A glutamine stood out among the leucines on one helical face of the target, a bacterial plasmid stabilization protein. This face, a neighbouring helix and the N-terminal strand formed the site for a nanobody. Nothing was measured experimentally: all structures and binding effects were computational predictions.

Target: MNIRLLEPAQTELDGAIEWYASQAPGLGQAFLLETLKTLKLISQFPNAWHPLSPTLRRCRLNRFPYSIIYSADESDLLVIAVAHQHRKPQYWKNRVQAR

Starting nanobody: QVQLQESGGGLVQAGGSLRLSCAASGNISNIYLMGWYRQAPGKERELVASIFRSGTPVYADSVKGRFTISRDNAKNTVYLQMNSLKPEDTAVYYCAALKGFTADEPISIDDLGWYWGQGTQVTVSS

Both chains are numbered sequentially, without an antibody scheme. Initially, the nanobody's framework residue Y37 hydrogen-bonded to that glutamine, Q29, while CDR1 and CDR2 lay against target I17 and its neighbours. CDR3 paired with the target's strand and set F101 among hydrophobic side chains. Each mutant carried swaps made on the current lead, the best nanobody so far.

## Mutant 1

In silico, the affinity of the F52K, R53N, T56N and T102W mutant declined sharply relative to the starting design. In CDR2, K52 traded contact with target I17 for a salt bridge to E18, while N56 lost threonine's hydrogen bond to E18. N53 and W102 contributed little contact. Lost hydrophobic cover was a plausible cause, though the swaps were not separated here.

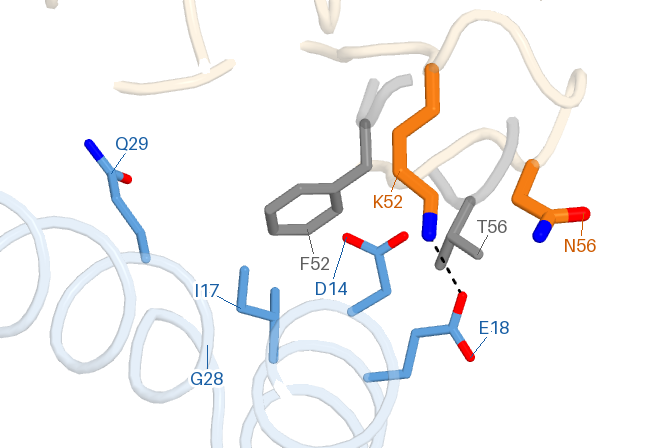
F52K and T56N near target I17 and E18, with old side chains gray, new ones orange and target residues blue. These views use one predicted model apiece and draw its polar contacts as dashes; the description keeps to bonds found in a majority of the models.

## Mutant 2

Once T56I, L98V, P106T and I109A were made, the predicted interaction was strengthened, and this mutant became the current lead. I56 exchanged a hydrogen bond to target E18 for nonpolar contact with A21. The CDR3 swaps all shed contacts, although A109 kept the backbone bond to target M1. Binder F52 also reached A21, but no single swap could be credited.

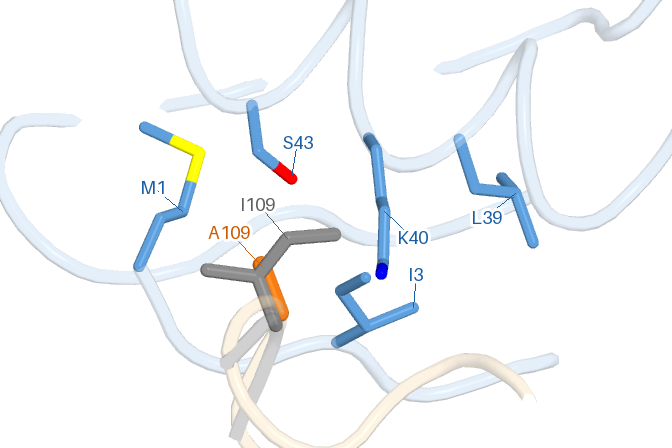
I109A near target M1, I3, K40 and S43.

## Mutant 3

With L112W, the binder was predicted to bind about as tightly as the current lead, which stayed. The larger CDR3 side chain added target L36 and L39 to I3 and K40. Backbone hydrogen bonds to target K40, M1 and Q10 disappeared, perhaps offsetting the extra burial.

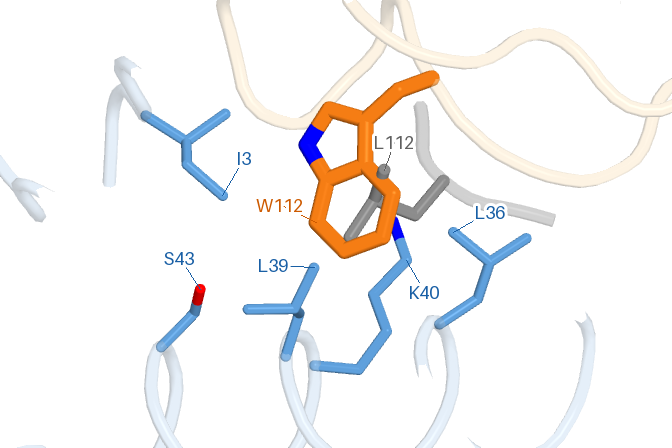
L112W near target I3, L36, L39 and K40.

## Mutant 4

For V58Q, computed binding was on par with the current lead, and the swap was not kept. Valine had rested against target G26; glutamine hydrogen-bonded to its backbone and to Q29. Binder S50 lost its own bond to Q29, suggesting an exchange with little net gain.

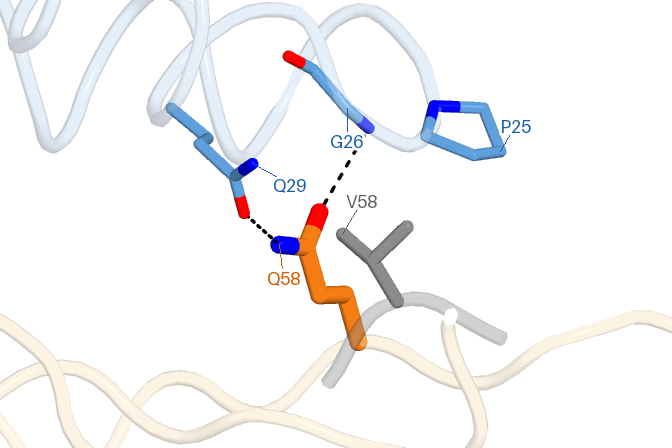
V58Q beside target P25, G26 and Q29.

## Mutant 5

F52K was evaluated alone, and the prediction was strongly unfavorable. Phenylalanine had covered target I17, A21, G28 and Q29, whereas lysine made only a salt bridge to E18. Binder R53 also lost its salt bridge to target D14. An exposed charge pair apparently could not replace a ring lying between the helices.

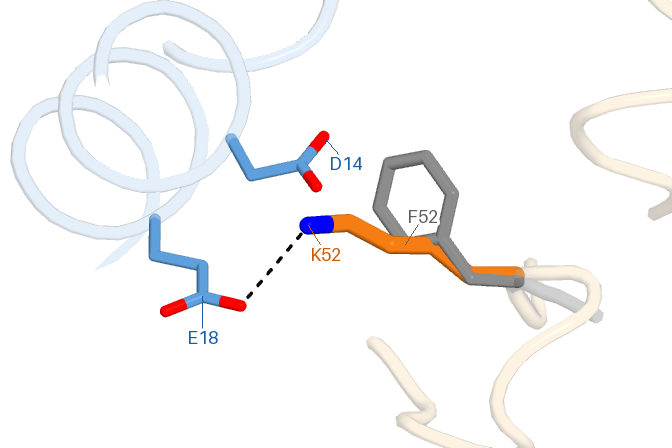
F52K near target D14 and E18, with the old binder superposed on the new pose.

## Mutant 6

The modelled affinity of R53Y matched the current lead, which was retained. Tyrosine only grazed target D14, where arginine had formed a salt bridge. That bridge seemed dispensable, although a new one between binder D104 and target R4 may have compensated.

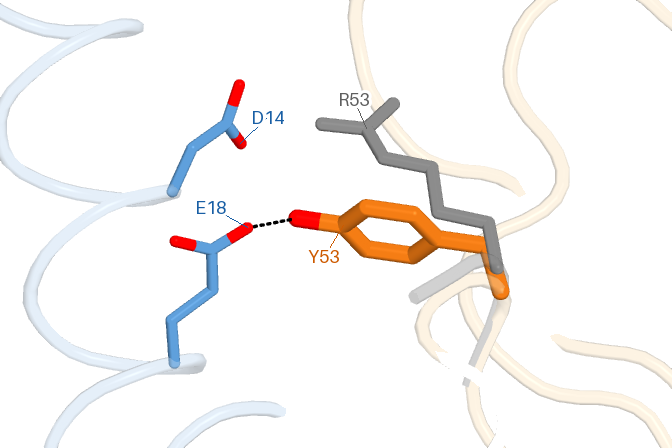
R53Y near target D14 and E18.

## Mutant 7

Once F52T was made, the predicted interaction was undermined. Threonine still touched target Q29 but no longer reached I17, A21 or G28. Like lysine, it lacked a broad nonpolar face, which probably explained why neither could replace phenylalanine.

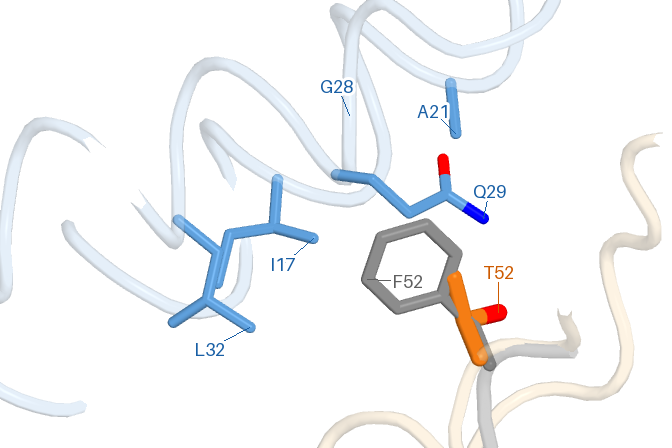
F52T near target I17, A21, G28 and Q29.

## Mutant 8

With V58D, the binder was predicted to bind more tightly, and the swap entered the current lead. Where valine had simply touched target G26, aspartate accepted a backbone hydrogen bond from it and lay against P25. Glutamine had also bonded to G26 without benefit, so the shorter, charged side chain may have fitted this loop better.

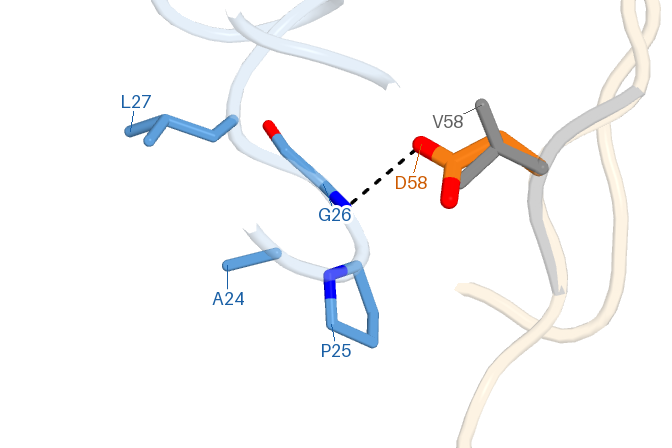
V58D beside target A24 to L27, with the old binder superposed on the new pose.

## Mutant 9

For Y32A, L33I, V98P and G100D together, computed binding was far weaker than that of the current lead. In CDR1, A32 gave up tyrosine's hydrogen bond to target D14 and its contacts with I17 and L32. I33 lost target L32, P98 lost target L33, and D100 found no stable partner. Thinner hydrophobic coverage may have contributed, but no swap was isolated.

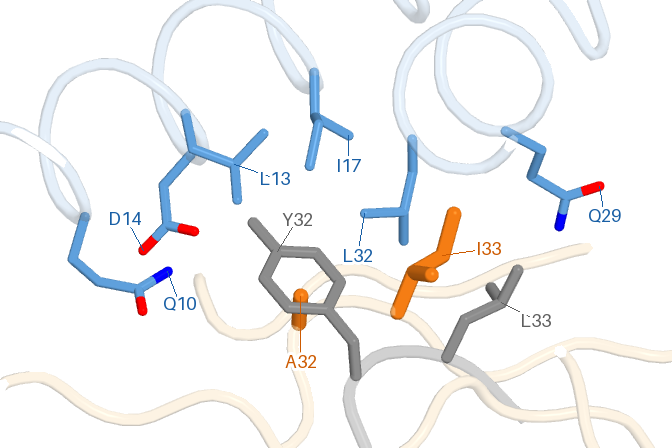
Y32A and L33I near target D14, I17, Q29 and L32.

## Mutant 10

I107G and L112I were evaluated together, and the prediction was neutral, leaving the current lead unchanged. G107 kept the backbone pairing with target I3, which needs no side chain. I112 reproduced leucine's contacts with target L36 and K40, as expected of a similar hydrophobe.

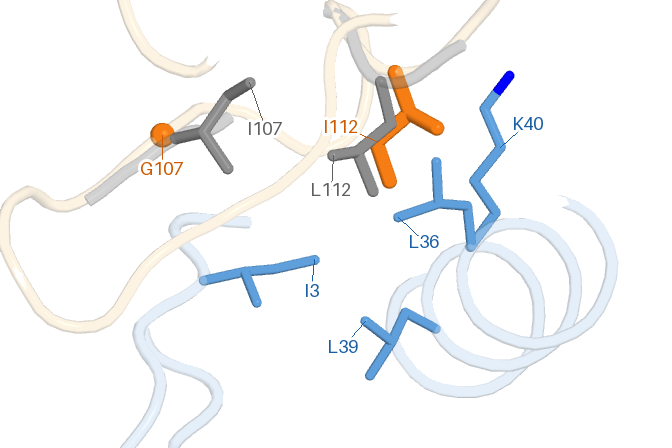
L112I and I107G near target I3, L36, L39 and K40.

## Mutant 11

In silico, the affinity of the F101P and L112M mutant improved greatly, making it the current lead. Proline kept phenylalanine's contacts with target I3, L5 and L39, but lost L36 and a backbone bond to Q10. Methionine added target I3 and L39 to leucine's L36 and K40. Proline may have stiffened CDR3 while flexible methionine filled the adjoining space, but neither was tested alone.

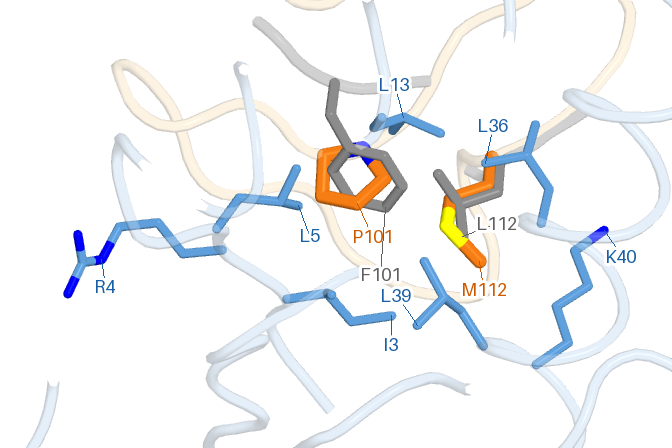
F101P and L112M near target I3, L5, L36, L39 and K40.

## Mutant 12

Once R53Q, P101L, T102W and A103Y were made, the predicted interaction was severely undermined. Q53 lost the salt bridge to target D14, and W102 lost threonine's backbone pairing with L5. L101 added target L13, while Y103 kept alanine's contacts with E7 and Q10. Because the bridge had seemed dispensable, a disturbed CDR3 backbone was the likelier explanation.

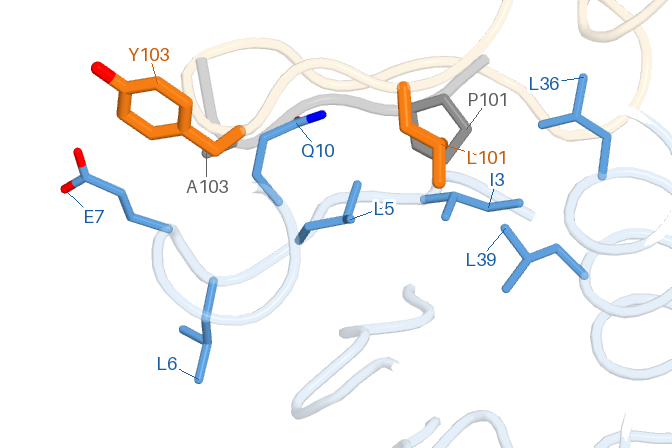
P101L and A103Y near target I3, L5, E7, Q10 and L39.

## Mutant 13

With D58P and G100K, the binder was predicted to bind far less tightly. P58 lost aspartate's hold on target P25 and G26. Where glycine had made little contact, K100 reached target L13, I17 and L32 and formed a salt bridge with D14. Binder Y32 lost Q10 and L13, so crowding by lysine may have compounded the loss at the loop.

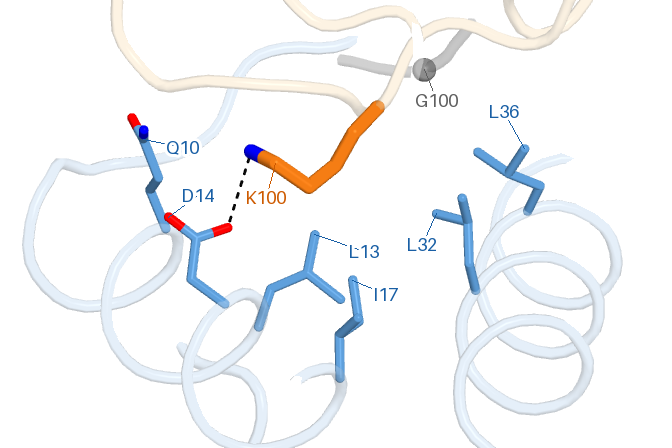
G100K near target L13, D14, I17 and L32.

## Mutant 14

For Y32E, computed binding was on par with the current lead, which stayed. Glutamate kept contact with target L32, but lost Q10, L13 and I17 and sat near the like-charged D14. The contacts did not explain this tolerance, which cautioned against blaming Y32A alone for the earlier decline.

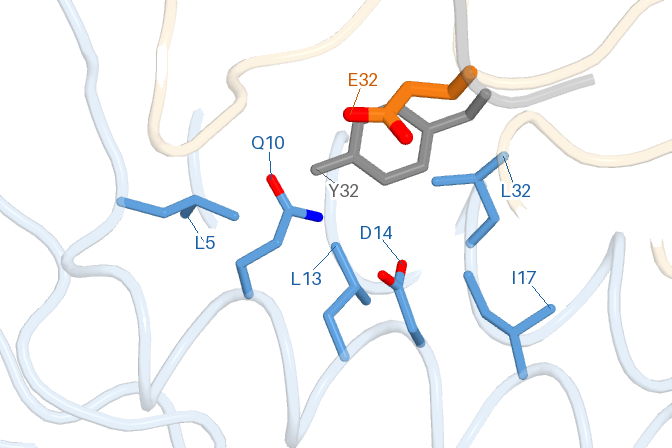
Y32E near target Q10, L13, D14, I17 and L32.

## Mutant 15

A109Q and G113W were evaluated together; the prediction was neutral, and neither was kept. Q109 retained the backbone pairing with target M1 and added bonds to M1 and K40. Unlike glycine, W113 spread across target L33, L36, K37 and K40. Extra contact in this part of CDR3 apparently brought little.

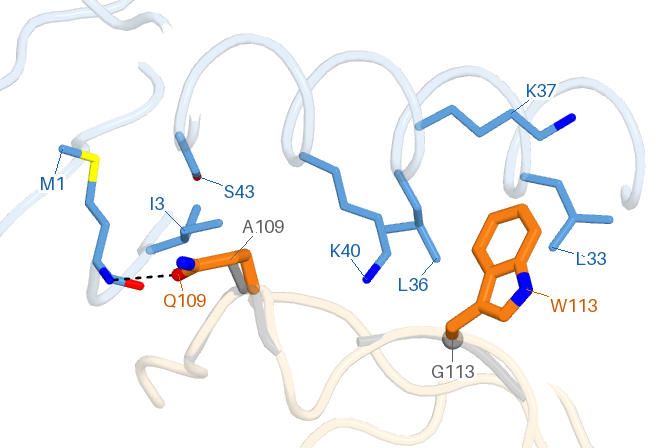
A109Q and G113W near target M1, L33, L36, K37 and K40.

## Mutant 16

The modelled affinity of the L33Y and R53K mutant declined relative to the current lead. Y33 pressed against target Q29, which leucine had only brushed, and binder Y37 lost its close packing there. K53 did not keep arginine's salt bridge to target D14. Since R53Y had been tolerated, crowding around Q29 seemed more likely, though unproven.

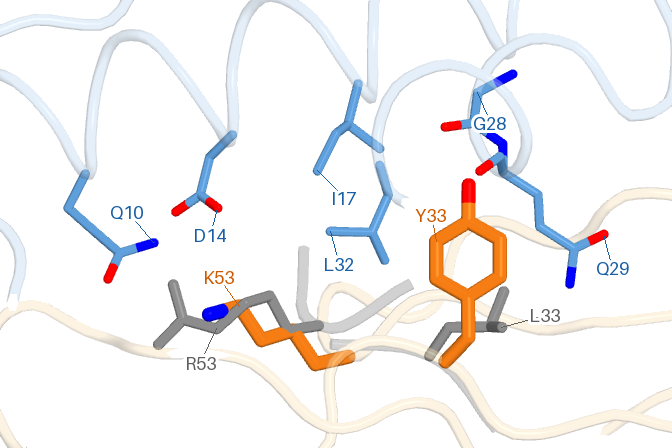
L33Y and R53K near target D14, Q29 and L32.

## Mutant 17

Once L33G, F52Y, T106R and G113N were made, the predicted interaction was greatly weakened. G33 lost leucine's light contacts, and Y52 lost target A21 while bonding to the Q29 backbone. R106 gave up target I3 but formed a salt bridge with D76, and N113 bonded to K40. The new polar contacts apparently could not offset the lost packing, though no one swap could be blamed.

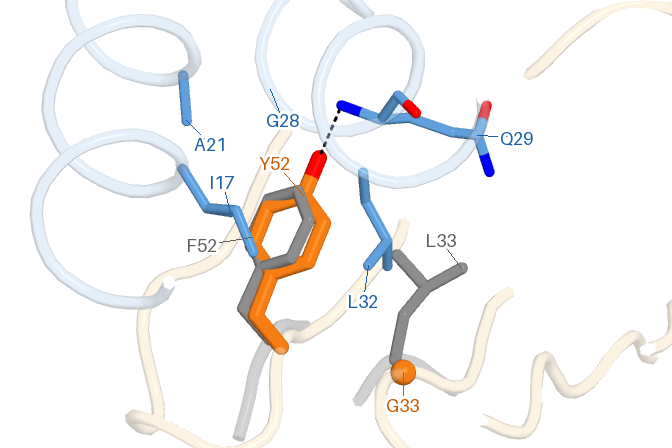
F52Y and L33G near target I17, A21, Q29 and L32.

## What the predictions favored

The best design overall was mutant 11, carrying T56I, V58D, L98V, F101P, P106T, I109A and L112M. It had a confidently modelled interface and was predicted to bind far better than the starting nanobody.

Final nanobody: QVQLQESGGGLVQAGGSLRLSCAASGNISNIYLMGWYRQAPGKERELVASIFRSGIPDYADSVKGRFTISRDNAKNTVYLQMNSLKPEDTAVYYCAAVKGPTADETISADDMGWYWGQGTQVTVSS

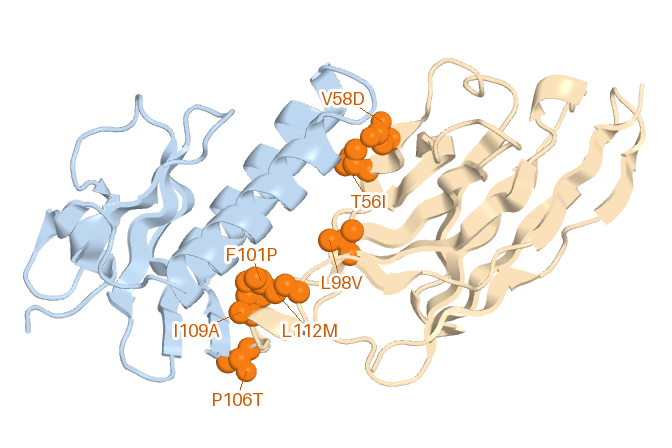
The final complex, with the target pale blue, the binder pale orange and changed side chains as orange spheres.

The predictions favored phenylalanine at binder position 52, over target I17 and A21, and aspartate at 58, against the P25–G26 loop; single swaps supported both. Proline at 101 with methionine at 112 was favored as a pair for the hydrophobic patch of target I3, L5, L36 and L39. The best model also kept binder Y37 bonded to target Q29, V98 against target L32 and L33, and backbone pairing from binder 102, 107 and 109 to the target's strand.

Binder positions 32 and 53 were more permissive, and added bulk at 109, 112 and 113 brought no predicted gain. The predictions argued against lysine or threonine at 52 and, less certainly because these swaps came in groups, against charge at 100, replacing binder L33, or disturbing CDR3 around 101 and 102.